Client: The target is the GIY-YIG domain of UvrABC system protein C from Lactobacillus helveticus.

Target sequence: EKPGCYLMKDINGTVIYVGKSKNLKNRVRSYFKSKQVGRRAELVREIRDYDIITVSTDKEAFLLEITLIKKYQPYYNV

Starting minibinder: SAEDEIRRVAEIMLEKAHSQGKIEEQREIMVDFIEELLEPVLGGTEEERRARAREIIDEVERELFNN

Folding the sequences together gives this model.
């Protein structure tokens, strides 16, 4: 199983959320995410498709996530 | 309900992965994302949420593909 990123898409194929695989068992910043409950519910309702991009290392996955967020400016990533 | 909406996301992911023959390849990534969606709804430990995410994925897979 390789690290990577997932790209969540709406019905138009627009990338609306980018996330990174957590296979590394690192601590999740859940306390900060609680402020986004309403936006998270909107994200869930808008998802219609997804893509996955795998990489070789966790460092590459981290950098890929940053690159994808910068490229797509996904609505739900802030 | 919030869990019903999350089950719909699992359905979307499983249908695409199934059509591509990649369910097993992508299962843990599905668990990762479904757990992320469950966090604000369910709470508990990460391990508990991952167990619930896996249950949801297994249930939806059975419903979709009669397994």
């Amino acid at each position: 199983e390789k690290p990577g990123c997932y790209l969540m898409k709406d019905i138009n194929g627009t990338v609306i959320y980018v996330g990174k695989s957590k296979n590394l068992k690192n601590r999740v910043r859940s306390y900060f995410k609680s402020k986004q409950v309403g936006r998270r519910a909107e994200l869930v309702r808008e998802i219609r498709d997804y893509d996955i991009i795998t990489v070789s290392t966790d460092k590459e996955a981290f950098l890929l996530e940053i690159t994808l967020i910068k490229k797509y400016q996904p609505y739900y990533n802030v | 309900s919030a869990e019903d909406e999350i089950r719909r996301v699992a359905e979307i992911m499983l249908e695409k992965a199934h059509s591509q023959g990649k369910i097993e390849e992508q299962r843990e990534i599905m668990v990762d994302f479904i757990e992320e969606l469950l966090e604000p709804v369910l709470g508990g430990t990460e391990e508990e949420r991952r167990a619930r995410a896996r249950e949801i994925i297994d249930e939806v897979e059975r419903e979709l593909f009669n397994n």

Consultant: All structures and binding outcomes here are computed predictions, untested by experiment.

Client: What does the binder mutation Lys16Gln do in the first round?

Consultant: It is predicted to diminish binding. Lys16, on helix 1, forms salt bridges with the target's Asp49 and Asp51 and hydrogen-bonds to its Tyr50 backbone. Glutamine only rests against Tyr50, suggesting that this acidic patch favors a positive charge.

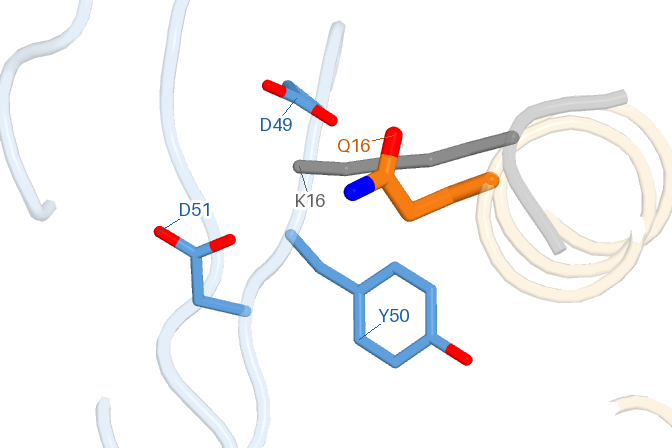
Lys16Gln, with the old side chain gray, the new one orange and the target's Asp49, Tyr50 and Asp51 blue. Each close-up shows one of several predicted models, with close polar atoms joined by dashes; the description keeps to bonds found in a majority of the models.

Client: And Pro40Glu, on helix 2?

Consultant: Computed binding is essentially unchanged, so the parent stays. Proline grazes the target's Val37 and Arg40; glutamate leans on Arg40 without evident benefit.

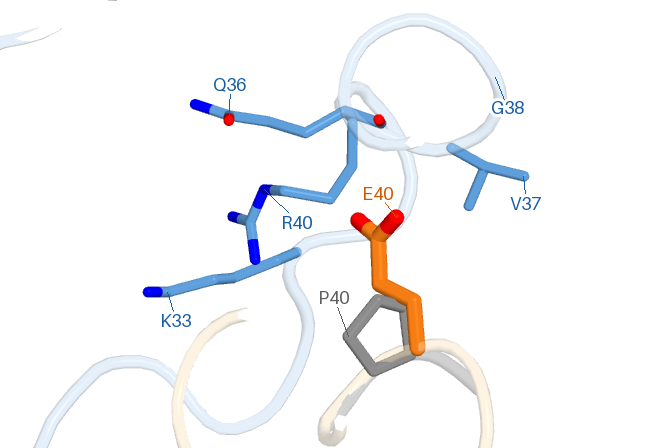
Pro40Glu beside the target's Val37 and Arg40.

Client: What about Lys16Leu + Glu36Gln?

Consultant: Computed binding goes down. Leucine gives up Lys16's salt bridges. On helix 2, Glu36 hydrogen-bonds to the target's Tyr6 and Tyr17 and pairs with its Lys33 and Arg40, whereas glutamine keeps only the Tyr6 bond. Either mutation could contribute.

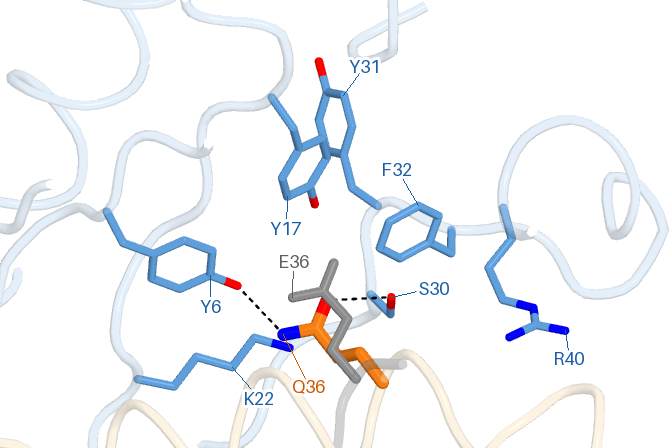
Glu36Gln with the target's Tyr6, Tyr17 and Arg40.

Client: How does Glu5Trp + Lys16Gln + Glu39Asp fare?

Consultant: It is predicted to bind far worse. No reliable bound arrangement emerges, so the new contacts are unknown. In the parent, Glu5 pairs with the target's Arg45, and Glu39 skims its Lys33. Lys16Gln is unfavorable alone, and the others may add to that cost.

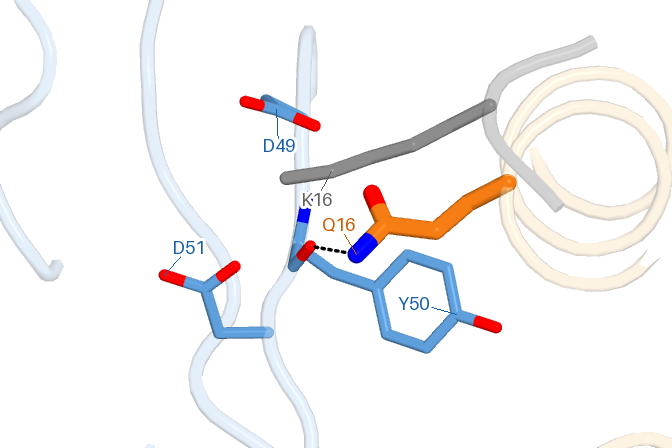
Lys16Gln near the target's Asp49, Tyr50 and Asp51.

Client: And Ala17Leu + Ile29Trp + Asp32Trp?

Consultant: Together they are predicted to destabilize the complex. Leu17 gains contact with the target's Tyr50. On helix 2, position 29 trades the target's Ile52 for its Tyr6, Met8, Lys20 and Ser21, while position 32 loses hydrogen bonds to its Ser21 and Lys22. The binder shifts, perhaps to accommodate the bulk.

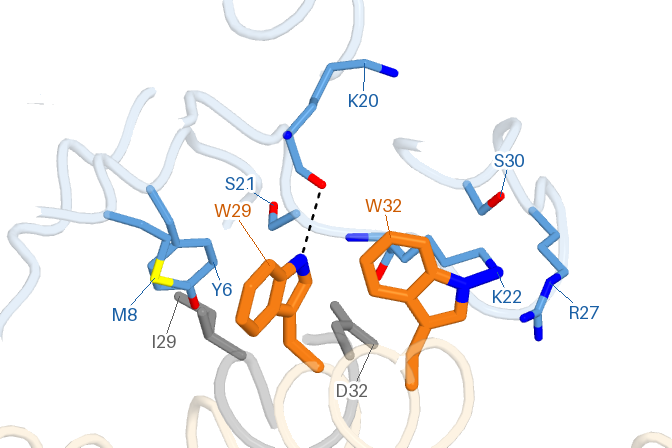
Ile29Trp + Asp32Trp among the target's Tyr6, Met8, Ser21, Lys22 and Arg27.

Client: What happens with Asp32Gln + Phe33Trp + Glu36Phe?

Consultant: Computed binding goes down sharply, and the binder cannot be placed with confidence. The parent's Phe33 nestles among the target's Tyr6, Met8, Tyr17 and Ile47, with Asp32 and Glu36 making hydrogen bonds nearby. Larger rings may crowd this site, but no mutation is isolated.

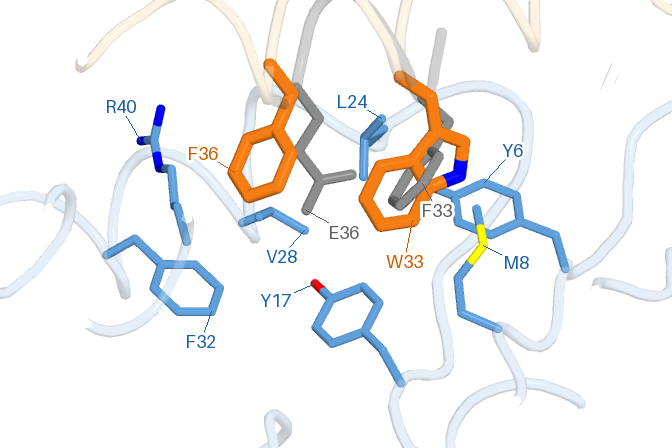
Phe33Trp + Glu36Phe with the target's Tyr6, Met8, Tyr17 and Arg40.

Client: How about Val9Lys + Gln26Gly?

Consultant: That pair is predicted to diminish binding greatly, leaving no trustworthy structure. The parent's Val9 meets the target's hydrophobic Val44 and Ile47, and Gln26 contacts its Tyr50 and Ile52. Burying a charge and loosening a helix with glycine are both plausible costs.

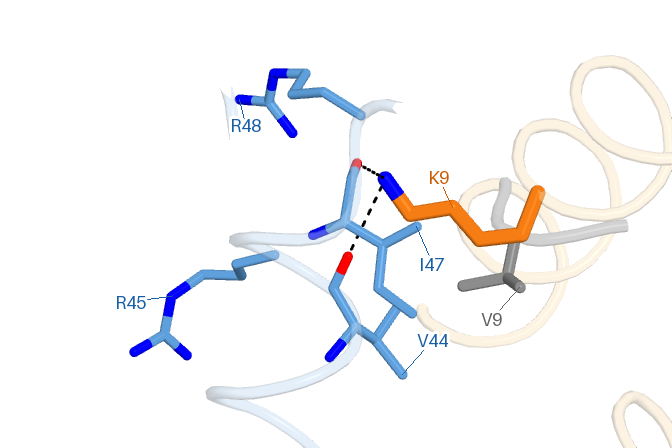
Val9Lys beside the target's Val44 and Ile47.

Client: And Arg8Thr + Ile12Glu, on helix 1?

Consultant: This design is predicted to bind much worse, again without a dependable placement. In the parent, Ile12 lies against the target's Arg48, and Arg8 brings a like charge near it. The changes look helpful on charge alone, so lost nonpolar packing may matter more.

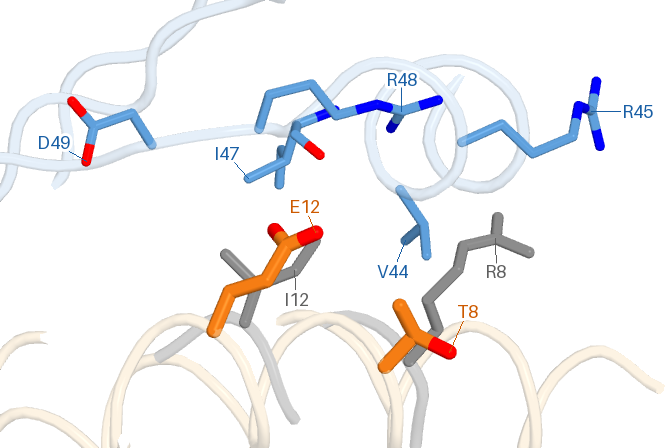
Arg8Thr + Ile12Glu near the target's Ile47, Arg48 and Asp49.

Client: What does Glu36Met do?

Consultant: Computed binding holds about level, and the parent is kept. Methionine loses glutamate's salt bridges and tyrosine hydrogen bonds, but lies along the target's Tyr17 and Arg40. The binder's Asp32 and Glu39 gain salt bridges to the target's Arg27 and Arg40, respectively, which may compensate.

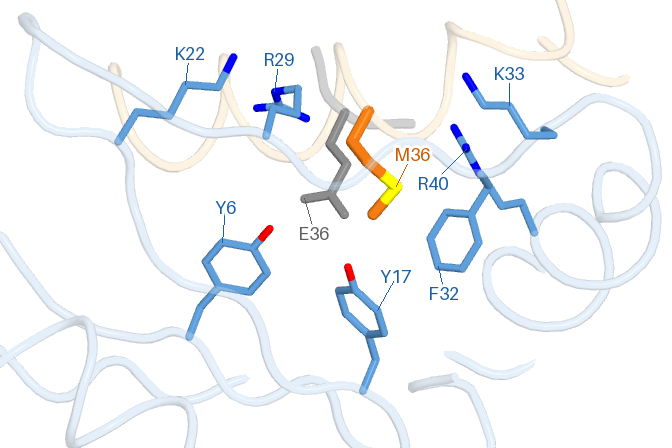
Glu36Met with the target's Tyr6, Tyr17, Lys33 and Arg40.

Client: And Ala17Gly + Ile29Arg?

Consultant: These are predicted to diminish binding. Position 17 still only brushes the target's Tyr50, while Arg29 keeps the target's Ile52 and adds its Ser21 and Lys2 backbone. The contacts don't explain the decline.

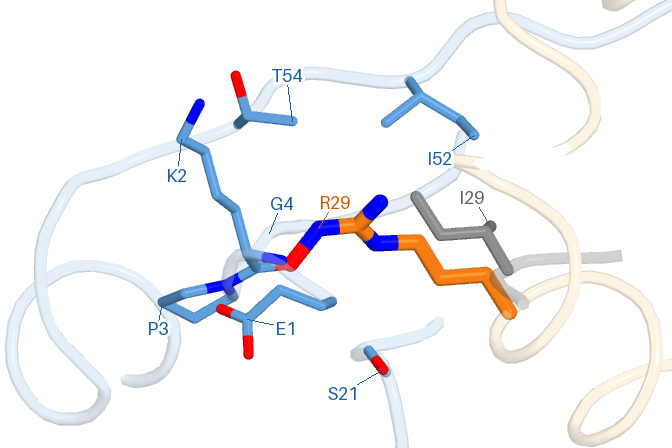
Ile29Arg among the target's Lys2, Ser21 and Ile52.

Client: What about Lys22Arg + Val31Ile, on the binder's helix 2?

Consultant: Computed binding goes up, and this becomes the parent. Neither position touches the target consistently, before or after, so the contacts offer no reason.

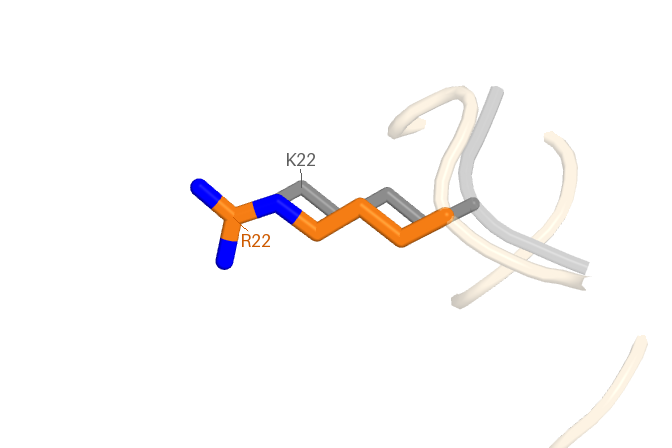
The binder's Lys22Arg, with no target residue close enough to draw.

Client: How does Met13Ala + Glu28His compare?

Consultant: It is predicted to destabilize the complex severely. Met13, on helix 1, touches the target's Met8 and Tyr50, with a backbone hydrogen bond to the latter; alanine retains only the Tyr50 packing. His28 gains contacts with the target's Glu1 and Lys2, but the binder's Glu5, Val9 and Asp32 lose interactions. A gap left by methionine is one possible cause.

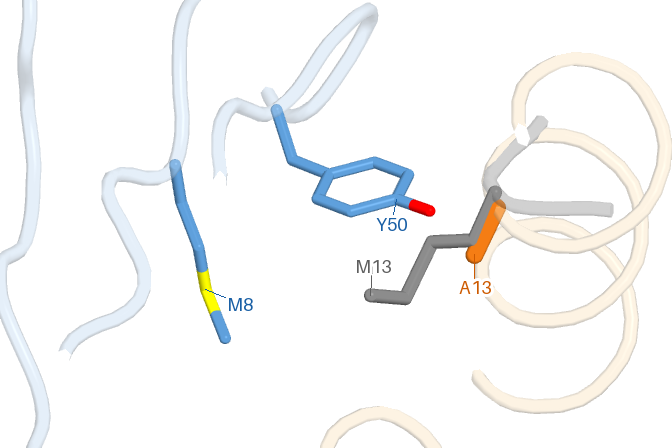
Met13Ala beside the target's Met8 and Tyr50.

Client: And Gln26Phe, on helix 2?

Consultant: It is predicted to boost binding and is carried forward. Phenylalanine gives up glutamine's hydrogen bond to the target's Tyr50 but stays against its Ile52, where a nonpolar ring probably fits better. The binder's Ala17 also gains a backbone hydrogen bond to that tyrosine.

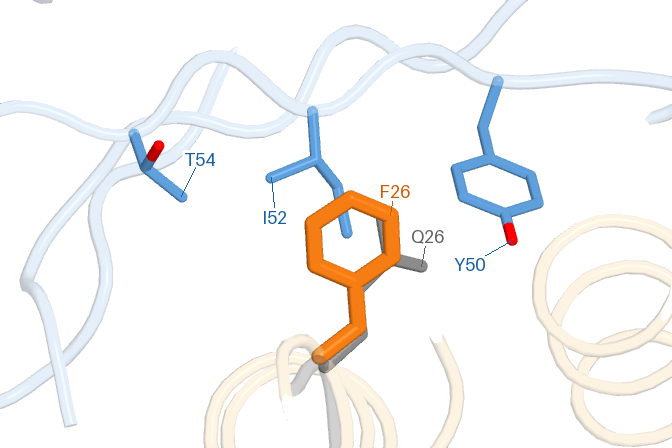
Gln26Phe with the target's Tyr50, Ile52 and Thr54.

Client: What happens with Glu11Arg + Glu15Arg + Glu28Arg?

Consultant: The set is predicted to stabilize the complex and joins the parent. Glu28 sits near the target's similarly charged Glu1; arginine removes that mismatch and reaches the target's Leu24 and Lys22 backbone. The binder's Arg8 gains hydrogen bonds to the target's backbone at Val44, Arg45 and Ile47, though binder Glu5 loses its salt bridge. Positions 11 and 15 make no lasting contact, but they alter overall charge, so the credit cannot be divided.

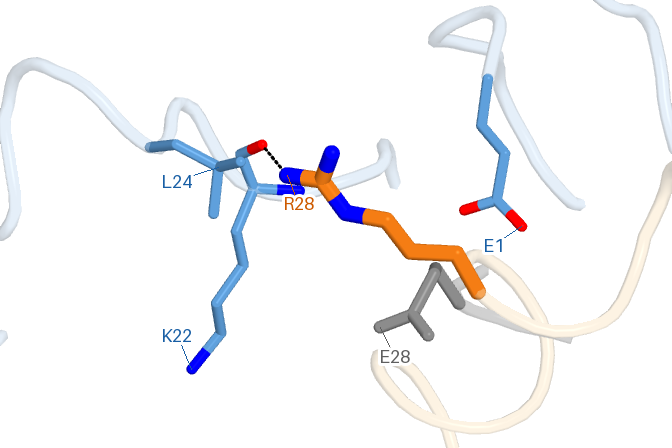
Glu28Arg near the target's Glu1, Lys22 and Leu24.

Client: And Ile29Trp by itself?

Consultant: It is predicted to bind worse than the parent. Isoleucine fits against the target's Tyr6 and Ile52; tryptophan also spreads over its Pro3, Gly4, Cys5 and Ser21. However, the binder's Phe26 loses the target's Thr54, and Asp32 loses the target's Lys22, suggesting that the large ring displaces its neighbors.

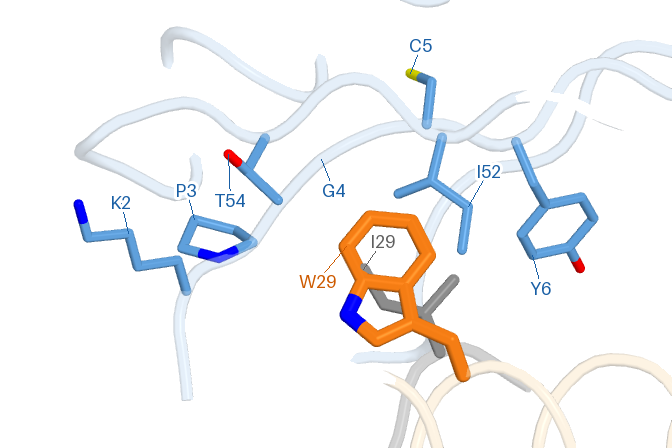
Ile29Trp among the target's Pro3, Gly4, Cys5, Tyr6 and Ile52.

Client: What about Ser19Glu + Arg28Glu + Ile29Asp?

Consultant: Computed binding goes down steeply. Position 19 remains out of regular contact, position 28 loses the target's Lys22 and Leu24, and position 29 loses its Tyr6. Helix 1 also loses hydrogen bonds to the target's Tyr50. Acids probably suit neither the target's Glu1 nor the nonpolar surface nearby.

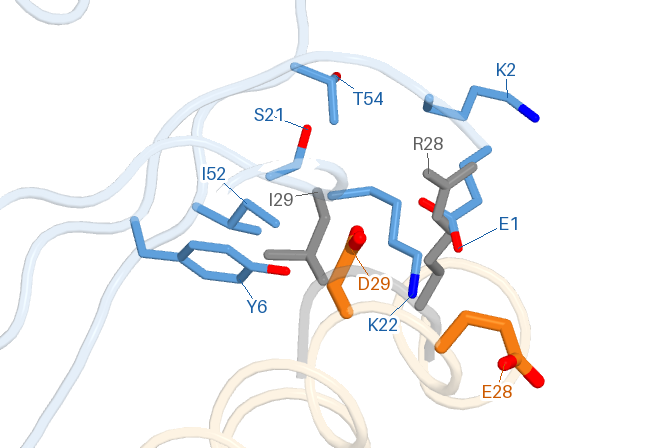
Arg28Glu + Ile29Asp with the target's Glu1, Tyr6, Lys22 and Ile52.

Client: Which design is best overall?

Consultant: The one carrying Glu11Arg + Glu15Arg + Lys22Arg + Gln26Phe + Glu28Arg + Val31Ile. It is predicted to bind far better than the start, with a confidently modelled interface.

Its sequence: SAEDEIRRVARIMLRKAHSQGRIEEFRRIMIDFIEELLEPVLGGTEEERRARAREIIDEVERELFNN

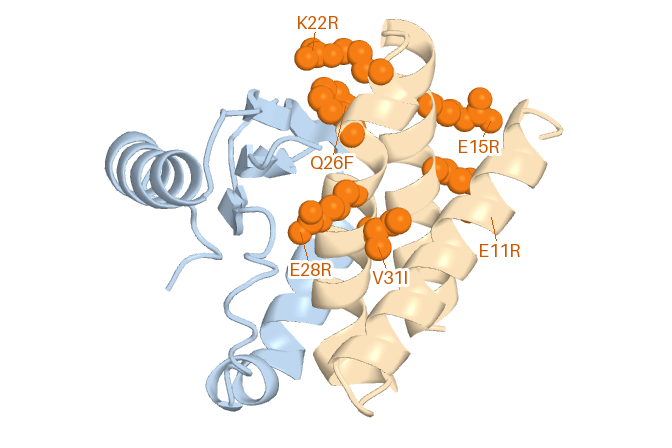
The whole final complex, with the target pale blue, the binder pale orange and side chains that differ from the start as orange spheres.

Client: So what does this target want from a binder?

Consultant: The predictions favor a hydrophobic center with matched charges around it. On helix 1, that means Lys16 facing the target's Asp49 and Asp51, with nonpolar Val9, Ile12 and Met13 along its Ile47 to Tyr50 stretch. On helix 2, it means Phe26 and a moderately sized Ile29 against the target's Ile52, Phe33 among its Tyr6, Met8 and Tyr17, Arg28 near its Glu1, and Asp32 at its Lys22. Position 36 accepts glutamate or methionine.

The preferences at binder positions 16, 26 and 29 have support from single mutations; those at 9, 12, 13, 28, 32 and 33 are inferred from combinations. The predictions argue against neutralizing Lys16 or putting tryptophan at 29 and, more tentatively, against shrinking Met13, crowding Phe33's site or placing charges at 9, 12 or 29.